The target was a pseudouridine synthase from Mycoplasmatota.

Target sequence: MRIEKWLSDVTDYTRSEIKNLLKNNRVYINGRLYDETIKYNEFNSLRIDGIDYATDKYVYIMLNKPQGYITSNKDELYPSVFNLIDVPRKNLIAYGRLDVDTEGLLVLSDNHKLCHELLAPKKHVFKKYLVQVDKQLEPNLIDIFKQGFSIGEDKNTLPSKLEIIDNFTCYLTISEGKFHQVKRMFKTNGYNVIFLKRVSFKNIILDEKLKPSQWRFLSSDEINDLIN

Starting minibinder sequence: MKTVRYRIWIEVGSGPVRAYEADLPYDLARMDRAEIAAAALAYLERVADELPNGEEISRVVSIRAQKRGGQYAAKLESRRATFQIIFYKL

The two are predicted to dock like this:
Amino acid sequence: MRIEKWLSDVTDYTRSEIKNLLKNNRVYINGRLYDETIKYNEFNSLRIDGIDYATDKYVYIMLNKPQGYITSNKDELYPSVFNLIDVPRKNLIAYGRLDVDTEGLLVLSDNHKLCHELLAPKKHVFKKYLVQVDKQLEPNLIDIFKQGFSIGEDKNTLPSKLEIIDNFTCYLTISEGKFHQVKRMFKTNGYNVIFLKRVSFKNIILDEKLKPSQWRFLSSDEINDLIN
Amino acid sequence: MKTVRYRIWIEVGSGPVRAYEADLPYDLARMDRAEIAAAALAYLERVADELPNGEEISRVVSIRAQKRGGQYAAKLESRRATFQIIFYKL
Repeated sequence: MRIEKWLSDVTDYTRSEIKNLLKNNRVYINGRLYDETIKYNEFNSLRIDGIDYATDKYVYIMLNKPQGYITSNKDELYPSVFNLIDVPRKNLIAYGRLDVDTEGLLVLSDNHKLCHELLAPKKHVFKKYLVQVDKQLEPNLIDIFKQGFSIGEDKNTLPSKLEIIDNFTCYLTISEGKFHQVKRMFKTNGYNVIFLKRVSFKNIILDEKLKPSQWRFLSSDEINDLIN
Repeated sequence: MKTVRYRIWIEVGSGPVRAYEADLPYDLARMDRAEIAAAALAYLERVADELPNGEEISRVVSIRAQKRGGQYAAKLESRRATFQIIFYKL
């Protein structure tokens, strides 16, 4: 693999910028100035202009998404969640979407193949939400959500797990991701959702130490749980 | 050609996003990250009186800027406050 392609893959520099960085002796690999004697399979550390860069093939990010941000790069009405992530990778994508007024766990990575695999409808990846509603939750909702019901789609919702915490607060675990599904499920049953936060995606649990707008890399254990 | 119009979003700490529009005398698409960082600080200084913890802008010790998907962003930090600013060219 050419050094220029590798640098392009693990940084947010363009190929033209990379050629200039190399020409001007600004690239350090394994603690020393890059030269052609360093083989690509020995690229263990990267420093450019005194800044360290992750050399992993892929990066995996947990974001506590705030309200008011969209899960897209282009919109003039709302800022993009991608601007909260100051990781220098060009090809970050979100593993799923959260509505502008929804907060909580968003996984991001430059591993596009894994994204496609996890979001395939047949995978039925579980997602857990903390939900607050506008009126007292009745216990009979538990069986209704477990059985599934129509929200105006061709098929009923898949079985879901509702766990009532208090009169107005619950957790809901679903295994599908239809448009505004959680909000529609509650609306069909006479409730308005007034707060919605995703707290888990597959086996990844939102880190309680992350405040809204904060992010961190996934741990090795979290990455293994996401992949497997 | 003298100015470029931007939609600008500012978030202070975990507070609500504030939206602004402004004509700026430069095109952020033609600027590097250090130049974007300087422009971000200058704009925050311009609107400081309207922001929670606006006095902390003069005490910013860290600025990280980025370009991503046609948006130009900076995160600015003092000891007491964090500012996120995002520019979108209209």

All structures and changes in binding were predicted by computation, and none was confirmed experimentally.

The first mutant combined two binder edits, valine 17 to leucine and glutamine 71 to leucine. The predicted outcome was a large decline in binding from the starting design, which remained the current lead. Val17, in a loop, had rested against target Tyr69, while Gln71, on strand 4, had packed against and hydrogen-bonded to target Asn83. A leucine side chain cannot form that bond, but the mutant could not be placed reliably on the target, and neither edit was isolated.

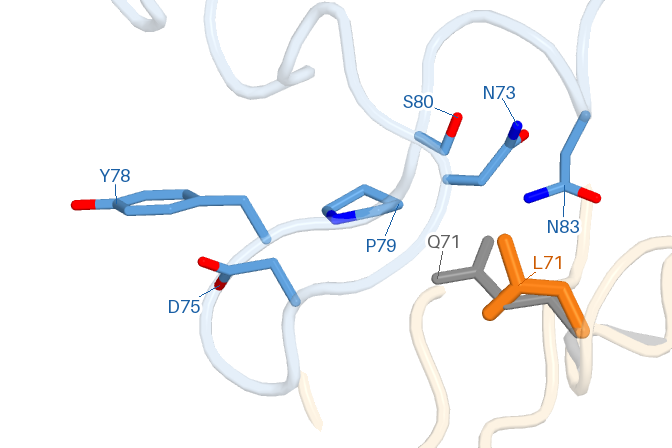
Glutamine 71 (gray) to leucine (orange), overlaid on the earlier pose, with target Asn73, Asp75, Tyr78, Pro79, Ser80 and Asn83 in blue. Here and below, any dashes link polar atoms that lie close in one sampled model; some don't hold up in repeat predictions, and the text doesn't count them.

The glutamine 71 to arginine mutant was expected to bind far less tightly than the current lead. No dependable complex emerged. Arginine can donate hydrogen bonds, but its longer, charged side chain may have fitted poorly where the neutral amide had met target Asn83.

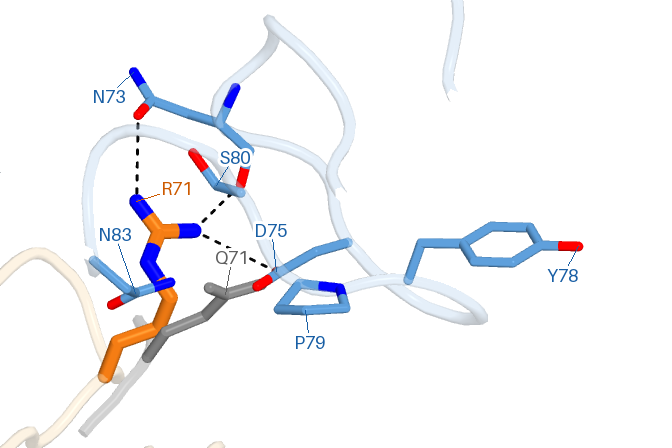
Glutamine 71 to arginine, with target Asp75, Tyr78, Ser80 and Asn83.

Carrying glutamate 11 to tyrosine, the binder was predicted to attach much less firmly. Glu11, on strand 1, had hydrogen-bonded to target Tyr69 and Ser213. The new contacts were uncertain, although a rigid aromatic ring may have been difficult to accommodate beside these residues.

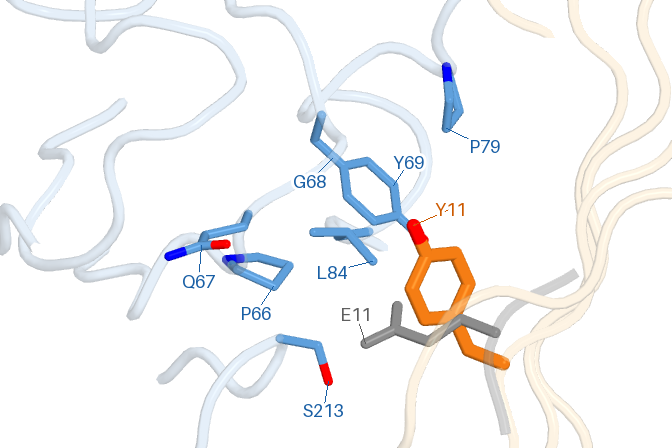
Glutamate 11 to tyrosine, with target Pro66, Tyr69 and Ser213.

Glutamine 71 was changed to lysine, and the computed outcome was a steep decline in binding. The mutant had no well-defined position on the target. Lysine, like arginine, replaced an amide able to both donate and accept hydrogen bonds with a charged donor, possibly a poorer partner for target Asn83.

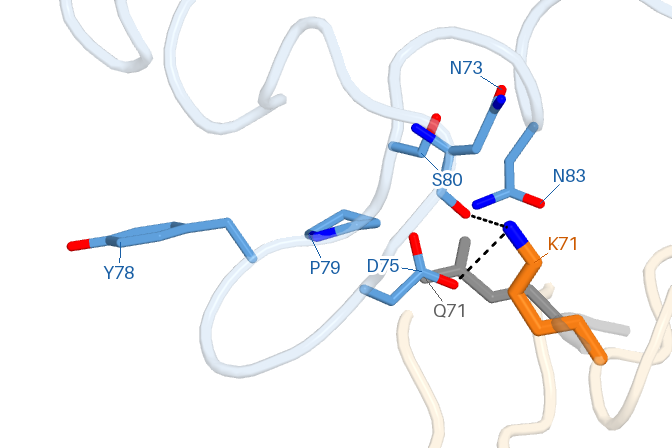
Glutamine 71 to lysine, with target Asp75, Tyr78, Ser80 and Asn83.

The leucine 90 to valine mutant was modelled as binding far less tightly. The binder's C-terminal Leu90 had lain against target Glu76. The shorter valine might not have reached it, but without a trustworthy structure the size of the loss went unexplained.

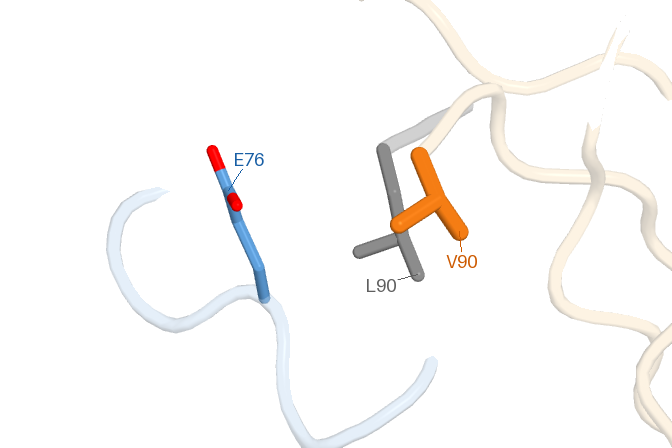
Leucine 90 to valine, with target Glu76.

With lysine 75 changed to alanine, the binder was expected to attach less firmly. Lys75, on strand 4, had only grazed target Asp86 and Trp215, and the mutant's placement was uncertain. Removing a positive charge near the aspartate may have cost an attraction that required little direct contact.

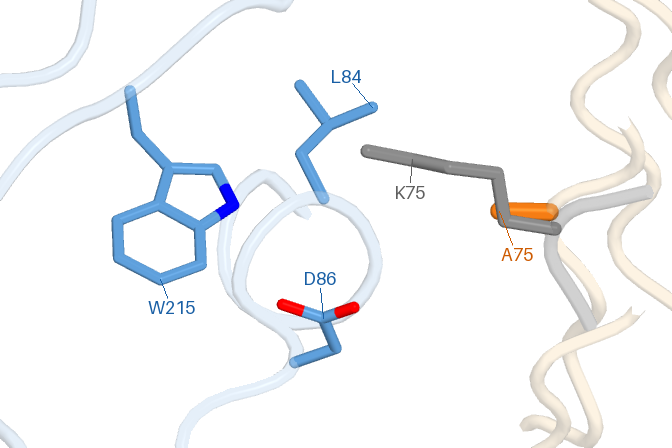
Lysine 75 to alanine, with target Leu84, Asp86 and Trp215.

Arginine 33 to serine and alanine 73 to leucine were introduced together, and predicted binding fell sharply. Arg33, on helix 1, had formed a salt bridge with target Asp12, and Ala73, on strand 4, had sat against target Asn83. The edits removed a charge at one site and added bulk at the other, and no reliable complex was available to suggest which mattered.

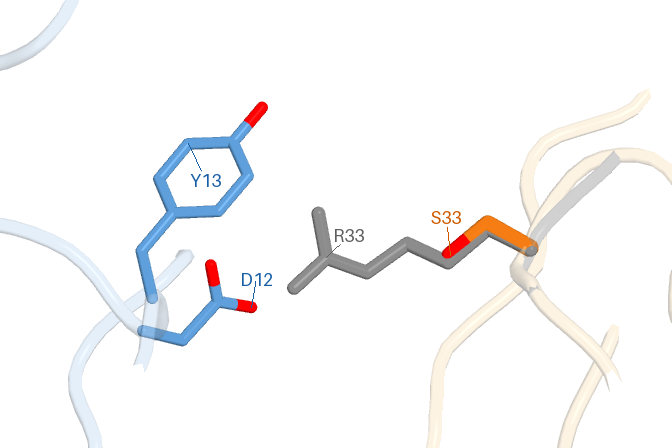
Arginine 33 to serine, overlaid on the earlier pose, with target Asp12 and Tyr13.

The isoleucine 86 to threonine mutant was predicted to bind more tightly and became the current lead. On strand 5, Ile86 had simply packed against target Asn83, whereas Thr86 hydrogen-bonded to it and packed against target Pro79. Threonine kept the branched shape while adding a hydroxyl, which probably suited the polar amide. Elsewhere, binder Gln71 gained hydrogen bonds to the backbone of target Asp75 and Tyr78, and binder Glu11 gained packing against target Tyr69, although binder Arg68 lost its bond to the backbone of target Val87.

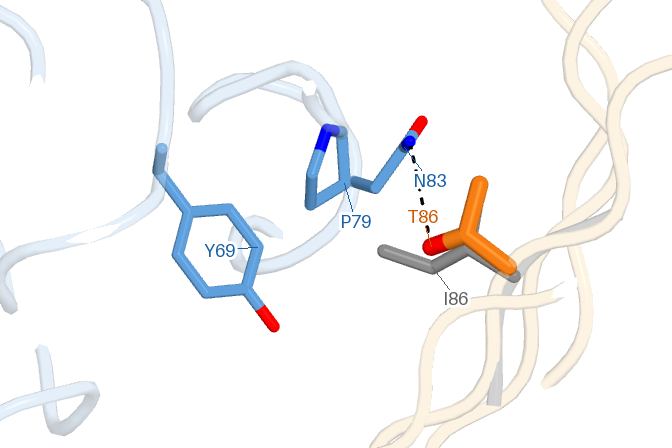
Isoleucine 86 to threonine, with target Tyr69, Pro79 and Asn83.

Carrying glutamine 71 to arginine alongside Thr86, the binder was computed to attach less firmly. Gln71 had hydrogen-bonded to target Asn83 and to the backbone of Asp75, Tyr78 and Ser80. Arginine bonded to the target backbone at Asn73, Asp75 and Tyr78 but merely packed against Ser80 and Asn83. Binder Thr86 also lost its contacts with target Pro79 and Asn83, and these losses apparently outweighed gains at binder Val17, Gln66 and Arg68.

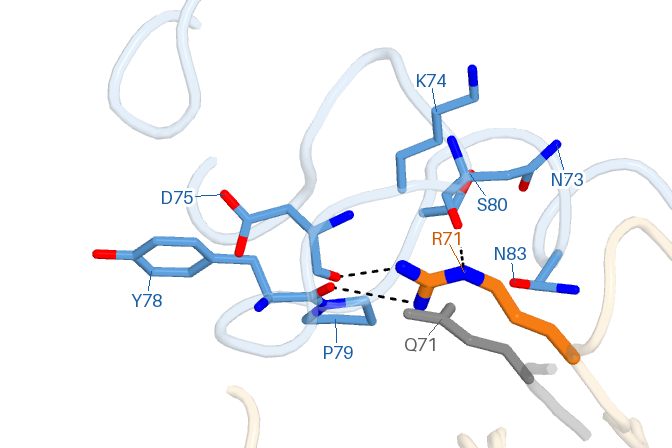
Glutamine 71 to arginine, with target Asn73, Asp75, Tyr78, Pro79, Ser80 and Asn83.

Alanine 73 was changed to isoleucine, and the modelled outcome was a large decline in binding. No credible bound arrangement was found. Together with the earlier leucine-containing mutant, this suggested that the space against target Asn83 admitted a methyl group but not a bulky aliphatic side chain.

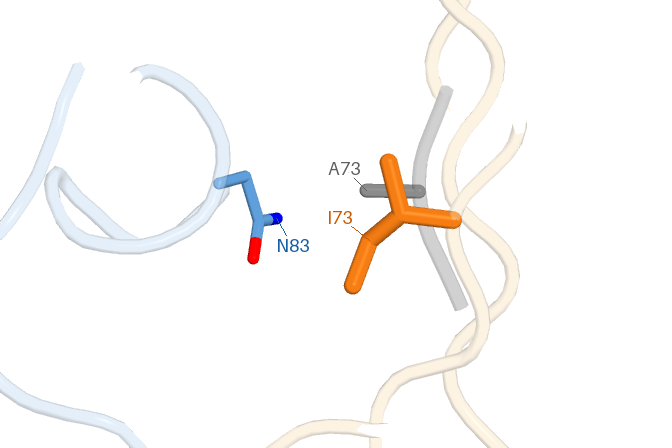
Alanine 73 to isoleucine, with target Asn83.

The mutant combining glutamate 11 to methionine with arginine 79 to glutamate was expected to bind far more tightly, and both edits joined Thr86 in the current lead. Glu11 had hydrogen-bonded to target Tyr69 and Ser213, whereas Met11 packed against both and against Pro66. A flexible, nonpolar chain plausibly fitted the proline and tyrosine rings better than a carboxylate or the rigid tyrosine tried earlier. Binder Gln84 lost its bond to the backbone of target Asn83. Binder position 79, in a loop, made no persistent target contact before or after, but its charge reversal could have contributed, so the gain could not be assigned to either edit alone.

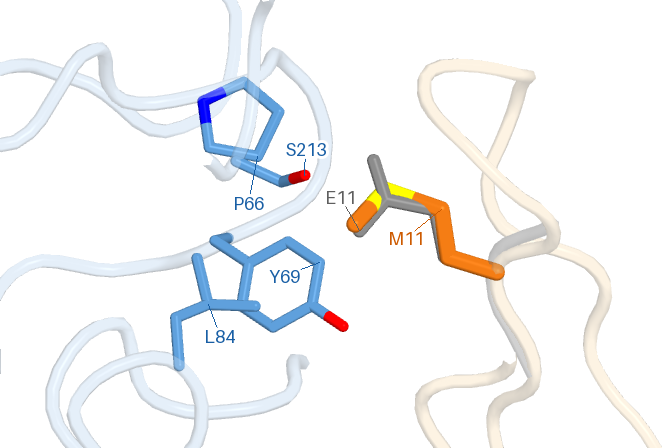
Glutamate 11 to methionine, with target Pro66, Tyr69, Leu84 and Ser213.

Bearing arginine 7 to asparagine and arginine 68 to glutamate, the binder was predicted to attach much less firmly. Arg7, on strand 1, had hydrogen-bonded to the backbone of target Glu76. Arg68, on strand 3, had lain against target Phe82 and bonded to the backbone of Val87 and Arg89. The mutant's binding mode was unresolved, and either the shorter reach of asparagine or the inability of glutamate to donate hydrogen bonds could have been responsible.

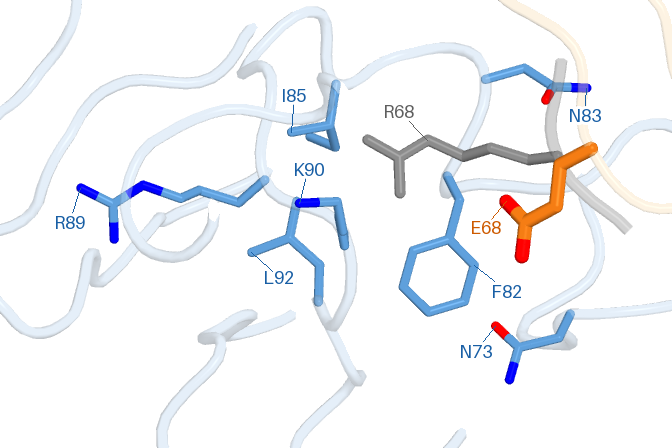
Arginine 68 to glutamate, overlaid on the earlier pose, with target Phe82, Ile85 and Arg89.

Glutamine 71 was again changed to arginine, now with Met11 and Glu79 present, and computed binding dropped steeply. A salt bridge to target Asp75 replaced the hydrogen bonds to Asp75, Tyr78, Ser80 and Asn83. Binder Trp9 exchanged packing against target Glu76 and Leu77 for Asp75, and binder Met11 lost target Pro66. Neither the new charge pair nor added contacts from binder Arg33 seemed to compensate for this rearrangement.

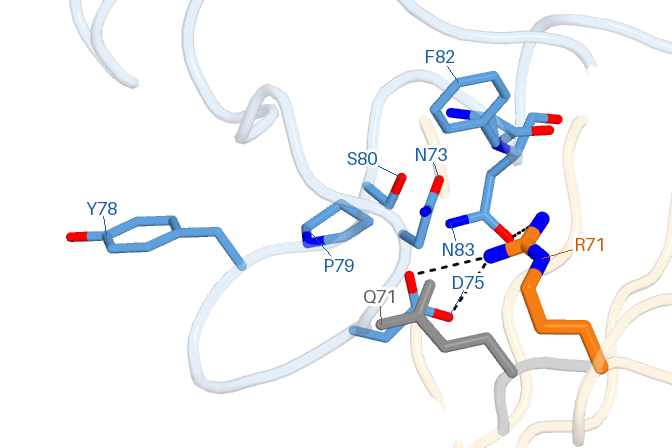
Glutamine 71 to arginine, with target Asp75, Tyr78, Ser80 and Asn83.

The glutamine 84 to histidine mutant was modelled as binding more tightly and became the current lead. Both side chains, on strand 5, packed against target Leu84, while binder Trp9 gained a hydrogen bond to the backbone of target Leu77. The flat imidazole may have offered the leucine a better surface, although the local contacts did not themselves explain the gain.

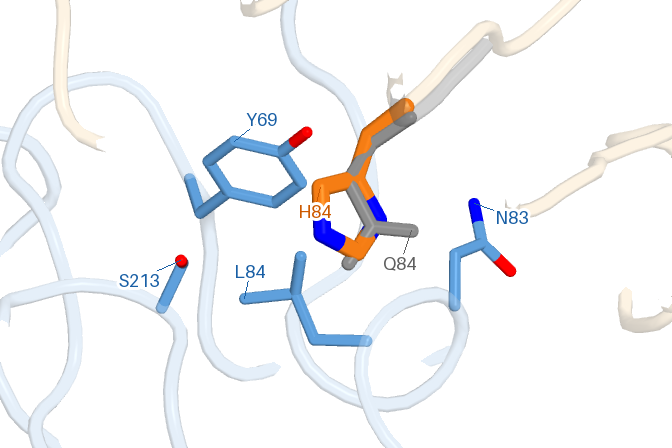
Glutamine 84 to histidine, with target Tyr69, Asn83, Leu84 and Ser213.

Carrying arginine 33 to isoleucine, the binder was expected to attach about as firmly as the current lead, and the edit was not kept. The salt bridge to target Asp12 disappeared, and isoleucine found no lasting partner. The bridge therefore appeared dispensable, which pointed toward binder Leu73 as the likelier problem in the earlier double mutant.

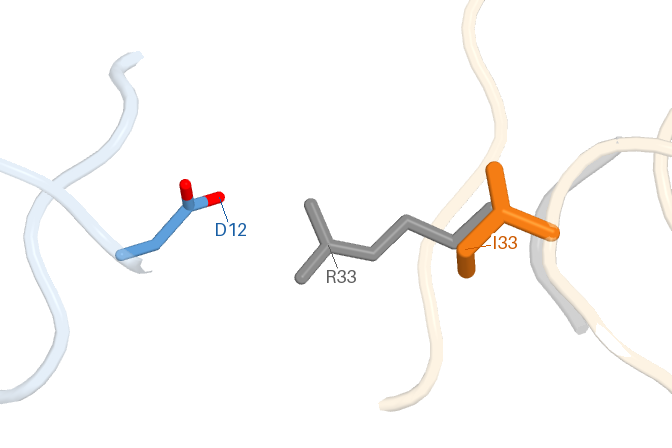
Arginine 33 to isoleucine, with target Asp12.

Serine 14 was changed to arginine, and the predicted outcome was a large decline in binding. Ser14, in a loop, had packed against target Pro212 and hydrogen-bonded to its backbone, whereas arginine kept only the packing. Binder Gln71 also lost contact with target Pro79, though binder Val17 and Gln66 gained contacts. A long side chain was perhaps unable to reproduce the close approach of serine.

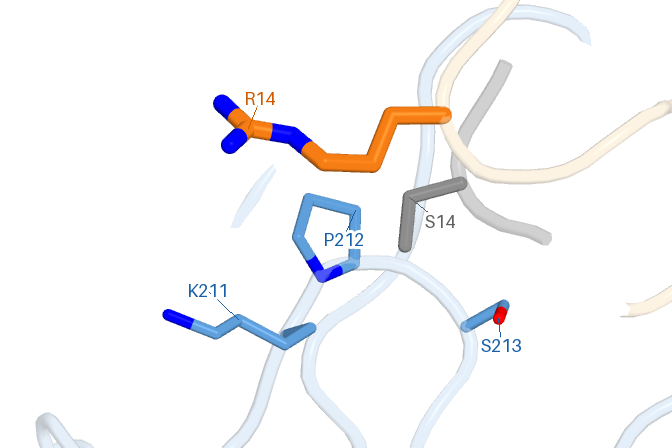
Serine 14 to arginine, with target Lys211, Pro212 and Ser213.

The serine 14 to lysine mutant was computed to bind far less tightly. Lysine held neither contact with target Pro212, binder Gln71 again lost target Pro79, and binder Thr86 lost its bond to target Asn83. Both edits at position 14 added length and positive charge near target Lys211, so crowding or repulsion may have contributed.

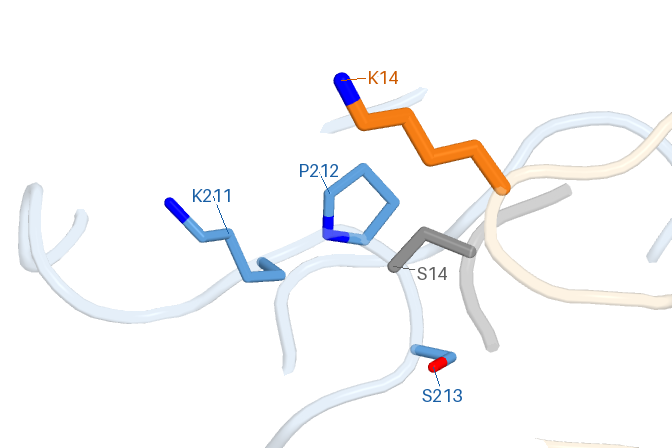
Serine 14 to lysine, with target Lys211, Pro212 and Ser213.

With arginine 68 to glutamate as its only new edit, the binder was predicted to attach much less firmly. Arg68 had packed against target Phe82 in the current lead, and the mutant could not be positioned with confidence. The edit was thus damaging without any change at position 7, possibly because a short, negative side chain was a poor partner for the aromatic ring and nearby backbone carbonyls.

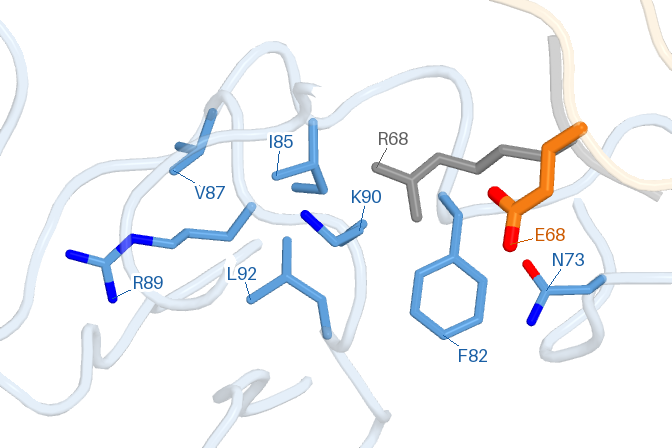
Arginine 68 to glutamate, overlaid on the earlier pose, with target Phe82, Ile85, Val87 and Arg89.

The best design overall carried glutamate 11 to methionine, arginine 79 to glutamate, glutamine 84 to histidine and isoleucine 86 to threonine. It was predicted to bind far better than the starting design, through a confidently modelled interface.

Final sequence: MKTVRYRIWIMVGSGPVRAYEADLPYDLARMDRAEIAAAALAYLERVADELPNGEEISRVVSIRAQKRGGQYAAKLESERATFHITFYKL

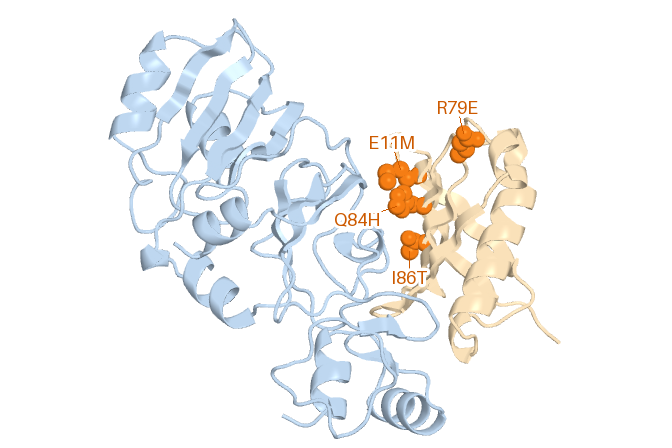
The final complex, with the target in pale blue, the binder in pale orange and the side chains that differ from the start as orange spheres.

The predictions favored a binder whose strands met target residues 75 to 86 with closely fitting side chains. Around target Asn83, this meant neutral hydrogen-bonding groups at binder Gln71 and Thr86 and a small residue at position 73. They also favored histidine at 84 against target Leu84, arginine at 68 against target Phe82, lysine at 75, which formed a salt bridge with target Asp86 in the final design, and leucine at 90. Binder Trp9 covered target residues 76 to 79 but was never varied. Serine was preferred at 14, beside target Pro212, as was flexible, nonpolar methionine at 11 against target Pro66 and Tyr69, although it was tested only with Glu79. The salt bridge from position 33 appeared optional. The predictions disfavored long, positive side chains at 14 and 71, bulk at 73, tyrosine at 11 and a negative charge at 68.